Exploring side chain swaps in a minibinder for RimI

The target is the bacterial ribosomal protein S18 acetylase RimI: MTIREATLQDAAAVAVLFDAYRIHYEQAPDLPGAEAFIADRIRNRESVIYLAEEGEELLGFVQLYPLFTSVGMQRAWVLNDLYVWEQYRNTGVGRALIDAAKALAQSTNAKWIMLQTHNDNVNAQALYEKTGFEKDDIYYYYYLSV

The starting design is a 72-residue minibinder: MSEEERRARKIEASKTFLREELGVSEDEIERLVDQVAGLSDPARALIQQARGLVKDEGQREDFRAFLRRLSQ

Predicted complex (target, then binder):
Amino acid sequence: MTIREATLQDAAAVAVLFDAYRIHYEQAPDLPGAEAFIADRIRNRESVIYLAEEGEELLGFVQLYPLFTSVGMQRAWVLNDLYVWEQYRNTGVGRALIDAAKALAQSTNAKWIMLQTHNDNVNAQALYEKTGFEKDDIYYYYYLSV
Amino acid sequence: MSEEERRARKIEASKTFLREELGVSEDEIERLVDQVAGLSDPARALIQQARGLVKDEGQREDFRAFLRRLSQ
């Protein structure tokens, strides 16, 4: 198993995993939209995507969005998407992808990586806690619909 | 062999794998092919769809053998 950064040539293959991830979160299938979204993020340098691969086959991916912490005047990252084919979960793929995210944060002198996970996703929570994430209990998120 | 012929061969081999090794119906195979047809790399996307349908260790080994045949 190899971890590497995605390029535009990977957009179609990543789109299959990304659409499966979206469907898991009850979105309608949309492979053309998924590919366009992934390609745009890569083309515009709006995300960093790591792939877990075995040969030409993708086992999973992680997508990070860049951020800053203004008070610290420092880079930060959002681990926004992490998806592994169900049949490859609990085989170390998720941890390897998180390790790549940690290496990115270190190499960019980032202060932290943040993420959200659904409160009933106990498997994801266990993975994040085992890899060093701490659950926050201080801040509220406010949303304004536009 | 042209790049177009190579892609077509990968698509047909993937359909055969879906049908014969995973037991996917013809209607569903056609739906999967239609879903990837407009993507930048339909052949690779179809291979990824087939991977997503592999469930057990026997099917994983069959899929690895399939990938090896494609690289020849």

Nothing here is measured in a lab: every structure and every outcome is a computed prediction.

What happens when the binder takes Asp41Trp in a loop together with Ala45Ser in helix 3? The variant ranks far lower, so the starting design remains the baseline. Binder Asp41 only grazes target Ala12 and Glu35, while binder Ala45 rests against that same alanine. After the swaps, the binder cannot be placed reliably on the target. Added bulk at 41 or added polarity at 45 could be responsible.

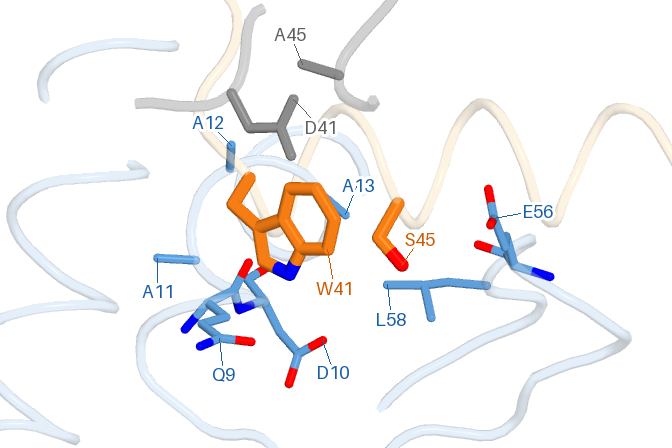
Asp41Trp and Ala45Ser are laid onto the earlier pose near target Asp10, Ala12 and Ala13, with old side chains gray, new ones orange and target residues blue. In every panel, a dashed line is a polar contact in that particular model; the text counts only contacts that most of the models share.

How does Arg44Asn, in binder helix 3, fare? It is predicted to be tolerated, ranking about the same, and is not carried forward. The arginine forms a salt bridge with target Asp10 and lies against Ala13, but also sits near the target's positive Arg4. Asparagine merely brushes target Ala13 and Glu56, while binder Gln48 gains a hydrogen bond to the backbone of target Glu56. That bond and the relief of repulsion may offset the lost salt bridge.

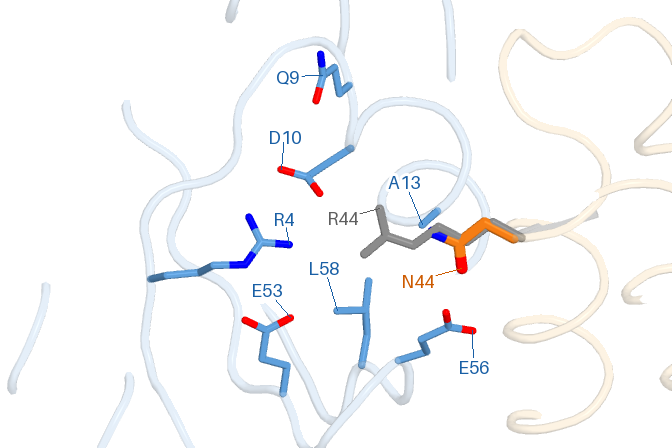
Arg44Asn is shown near target Arg4, Asp10, Ala13 and Glu56.

What does Ala45Val do to the binder? It is predicted to bind far worse, and alanine stays. The contact with target Ala12 gives way to an uncertain placement. Valine branches close to the backbone, so it may crowd a spot where a methyl group fits, and it also favors helices less than alanine does.

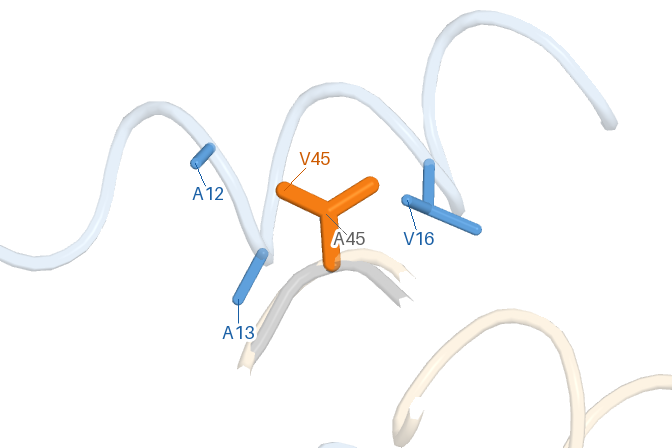
Ala45Val is overlaid on the earlier pose beside target Ala12, Ala13 and Val16.

And if the binder carries Arg44Leu? This swap is expected to reduce affinity sharply and is dropped. Leucine cannot keep the salt bridge to target Asp10, and no dependable complex emerges. Since asparagine also gives up that bridge at no evident cost, the likelier problem is a greasy side chain among the target's charged residues.

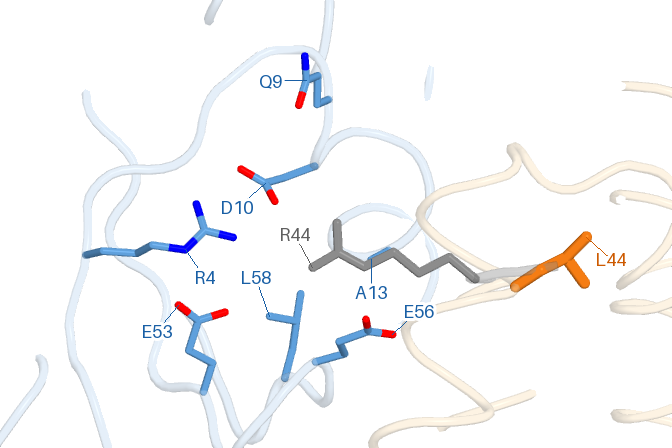
Arg44Leu is laid onto the earlier pose near target Arg4, Asp10 and Ala13.

What comes of pairing Arg51Phe with Gly52Val in binder helix 3? The pair is predicted to be very damaging, and neither is kept. Binder Arg51 lies against target Glu57, Trp85 and Tyr88, forming a salt bridge with the glutamate and a hydrogen bond with the tyrosine, while its backbone bonds to target Gln87. Binder Gly52 skims target Trp85 and Gln87. The variant has no trustworthy placement. Phenylalanine lacks arginine's charge and valine may crowd its neighbors, but their effects cannot be separated.

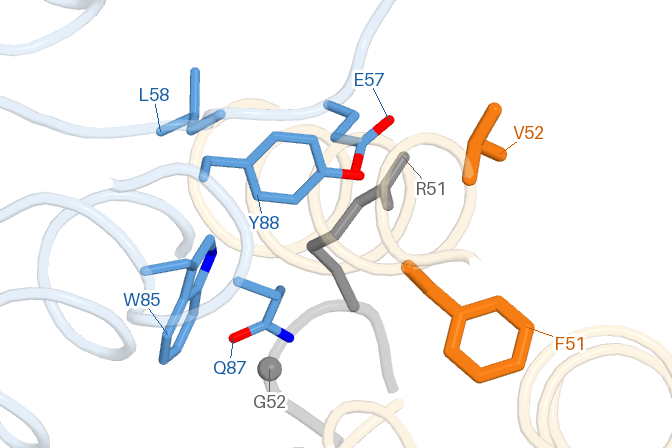
Arg51Phe and Gly52Val are overlaid on the earlier pose with target Glu57, Trp85, Gln87 and Tyr88.

How does the binder respond to Asp41Pro? It ranks far lower, leaving the baseline unchanged. The aspartate's faint contacts with target Ala12 and Glu35 hardly explain why the docking becomes uncertain. Proline restricts the backbone and might reshape the loop leading into helix 3.

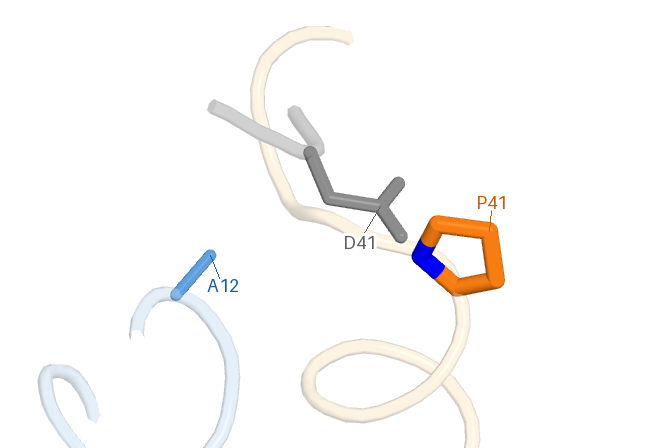
Asp41Pro is laid onto the earlier pose next to target Ala12.

What about Leu39Ser, in the same binder loop? The variant is predicted to bind worse and is set aside. Leucine nestles against target Ala12, Leu31 and Glu35, whereas the serine version has no clear position on the target. A small polar side chain probably cannot replace that nonpolar packing.

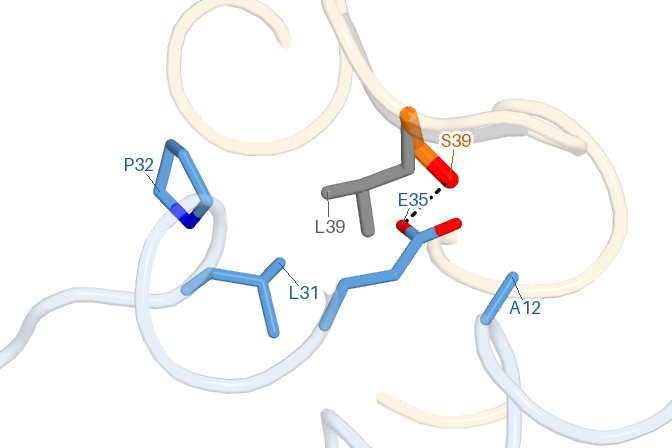
Leu39Ser is shown with target Ala12, Leu31, Pro32 and Glu35.

Where does Leu53Met, in binder helix 3, rank? It ranks higher and becomes the baseline. Neither side chain keeps a steady contact with the target, but others shift. Binder Arg44 gains a salt bridge with target Glu53, and binder Gln48 a hydrogen bond to the backbone of target Glu56. Meanwhile, binder Arg51 loses its hydrogen bonds to target Gln87 and Tyr88. The flexible methionine may let the helix settle differently.

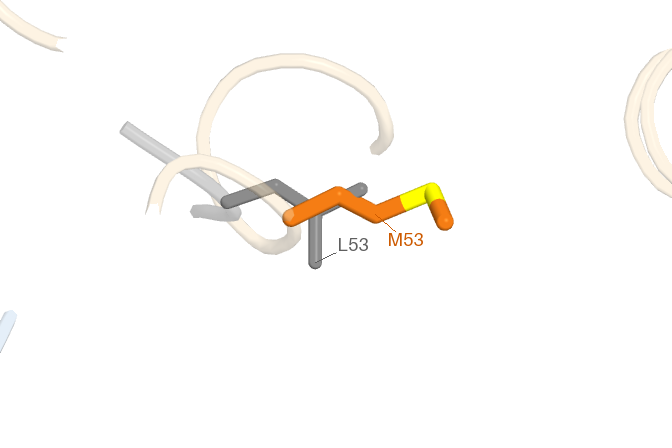
Leu53Met is shown with no target residue near enough to draw.

What follows from Asp56Thr in a binder loop plus Asp62Ala in helix 4? Together they are expected to reduce affinity greatly, so both aspartates stay. Neither aspartate consistently touches the target, yet the variant cannot be docked with confidence. Contacts do not explain this, though a change in the binder's own structure or charge might.

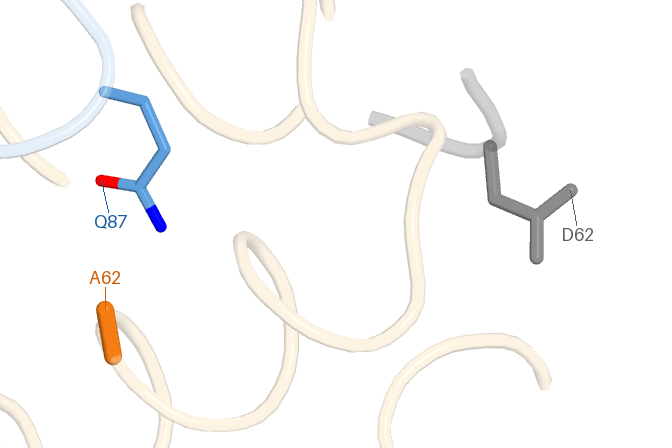
Asp62Ala is overlaid on the earlier pose near target Gln87.

How does the binder loop swap Lys55Leu turn out? It is predicted to be very harmful and is discarded. Lysine makes only glancing contact with target Gln87, and with leucine the arrangement of the complex is unclear. One possibility is that this loop needs a polar residue to hold its shape.

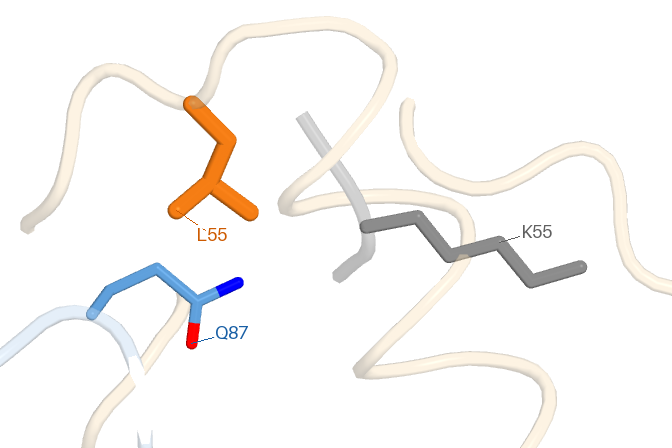
Lys55Leu is laid onto the earlier pose beside target Gln87.

What is the effect of Phe66Leu in binder helix 4? The variant ranks far below the baseline, so phenylalanine is retained. The ring has no lasting target contact, but without it the binder has no reliable placement. It may support the binder's fold in a way the smaller leucine cannot.

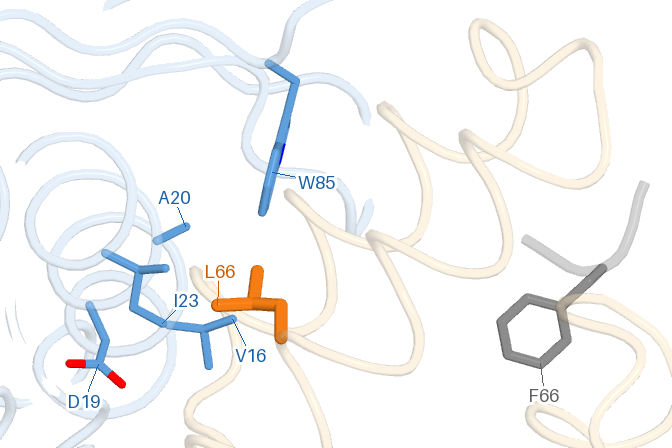
Phe66Leu is overlaid on the earlier pose with target Val16, Asp19, Ile23 and Trp85.

What if Ser2Thr, near the binder's amino terminus, comes with Gln49Ile in helix 3? The pair is expected to enhance affinity, and both swaps join the baseline. Binder position 2 has no steady target contact either way, while isoleucine, like glutamine before it, leans on target Val16. A nonpolar partner plausibly suits that valine better, although neither swap is tested alone.

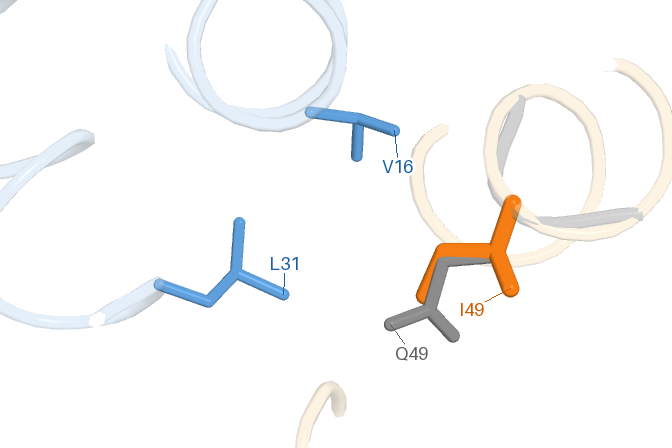
Gln49Ile is shown with target Val16 and Leu31.

How does Gln48Leu, next door on the binder, compare? It is predicted to bind far worse and is not adopted. Glutamine fits against target Ala13, Val16, Leu17 and Leu58 and forms hydrogen bonds to the target backbone at Glu56 and Leu58. Leucine keeps most of the packing but loses the contact with target Leu17 and the hydrogen bonds. This suggests that filling the space is not enough, and that the target backbone needs a polar partner here.

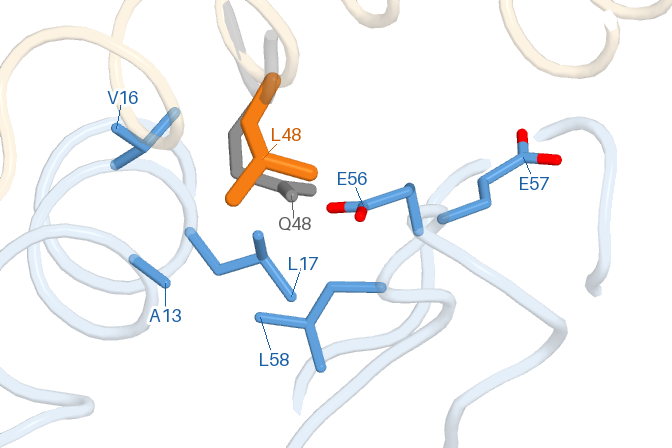
Gln48Leu is shown among target Ala13, Val16, Leu17, Glu56 and Leu58.

What does the binder make of Ala45Tyr? The swap is predicted to be highly damaging, and the baseline stands. Alanine's contact with target Ala12 is replaced by no convincing arrangement at all. Taken with the valine variant and, less directly, the serine one, this suggests there is little room beyond a methyl group.

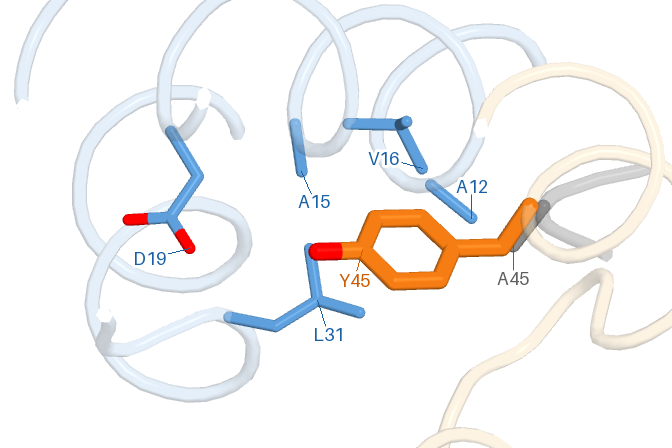
Ala45Tyr is laid onto the earlier pose near target Ala12, Ala15, Val16 and Leu31.

What happens with Ser14Leu in binder helix 1? It is predicted to be advantageous and is carried forward. Neither residue holds a target contact. Elsewhere, binder Arg44 gains a hydrogen bond to the backbone of target Gln9, and binder Ile47 now meets target Glu56. Leucine favors helices more than serine does, so it may act by steadying the fold.

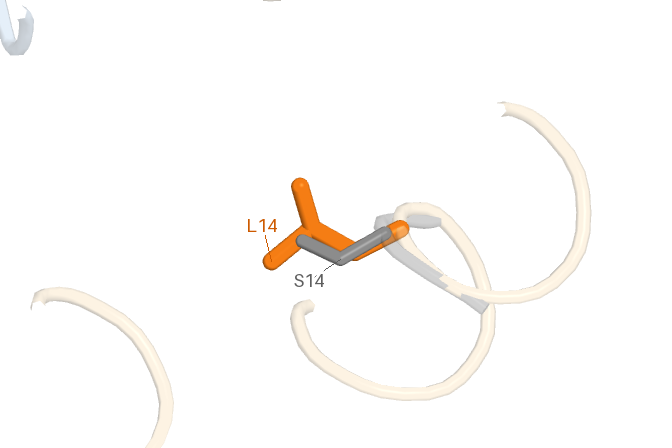
Ser14Leu is shown with no target residue within drawing range.

How does the binder fare with Leu39His? It ranks far lower, and leucine stays. The packing against target Ala12, Leu31 and Glu35 gives way to an unreliable placement. Histidine is much larger than serine, yet both rank below leucine, so this patch seems to prefer a nonpolar side chain.

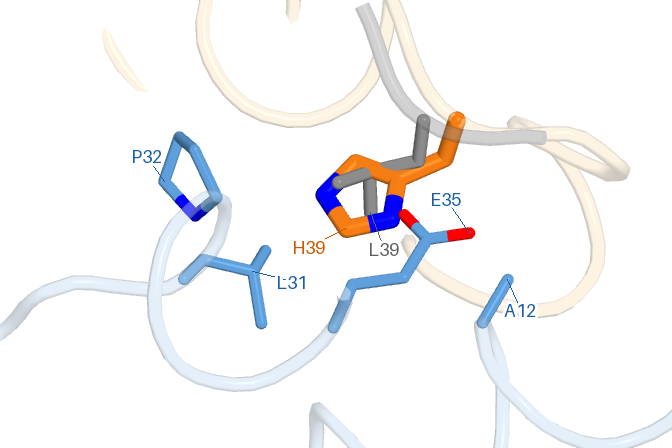
Leu39His is shown beside target Ala12, Leu31, Pro32 and Glu35.

The best design overall combines Ser2Thr, Ser14Leu, Gln49Ile and Leu53Met, ranks far higher than the start and has a confidently predicted interface: MTEEERRARKIEALKTFLREELGVSEDEIERLVDQVAGLSDPARALIQIARGMVKDEGQREDFRAFLRRLSQ

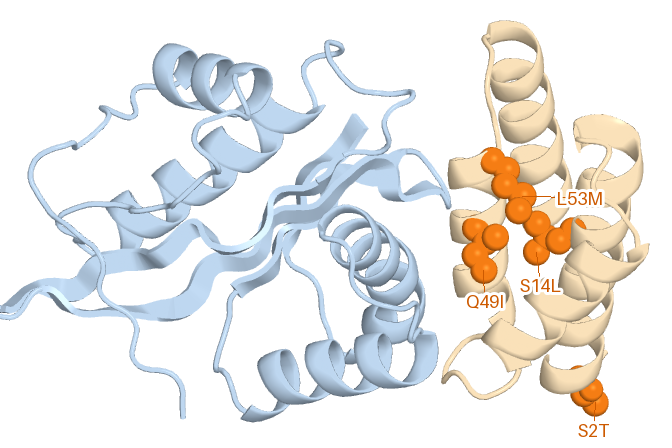
The whole final complex is shown with the target pale blue, the binder pale orange and side chains that differ from the start as orange spheres.

What, then, does RimI want from a binder? The predictions favor an interface centered on helix 3, with Gln48 bonding to the target backbone at Glu56 and Leu58, and a small Ala45 against target Ala12. Binder position 44 suits a polar residue, either arginine or asparagine. Paired swaps give less direct support to a nonpolar Ile49 on target Val16, and to a positive Arg51 on target Glu57, Trp85 and Tyr88 with a tiny Gly52 beside it. In the preceding binder loop, hydrophobic Leu39 covers target Ala12 and Leu31, while Ser40 forms hydrogen bonds with target Glu35. Binder Arg60, Phe63 and Leu67 add packing from helix 4, and binder Lys10 and Arg64 form salt bridges with target Glu56 and Glu54, though these positions, like 40, are untested.

The predictions disfavor polar residues at binder position 39, proline at 41, leucine at 44 or 48, and bulk at 45. They also reward attention to binder residues with little or no target contact, favoring Leu14 and Met53 and the retention of Lys55, Phe66 and the pair of Asp56 and Asp62.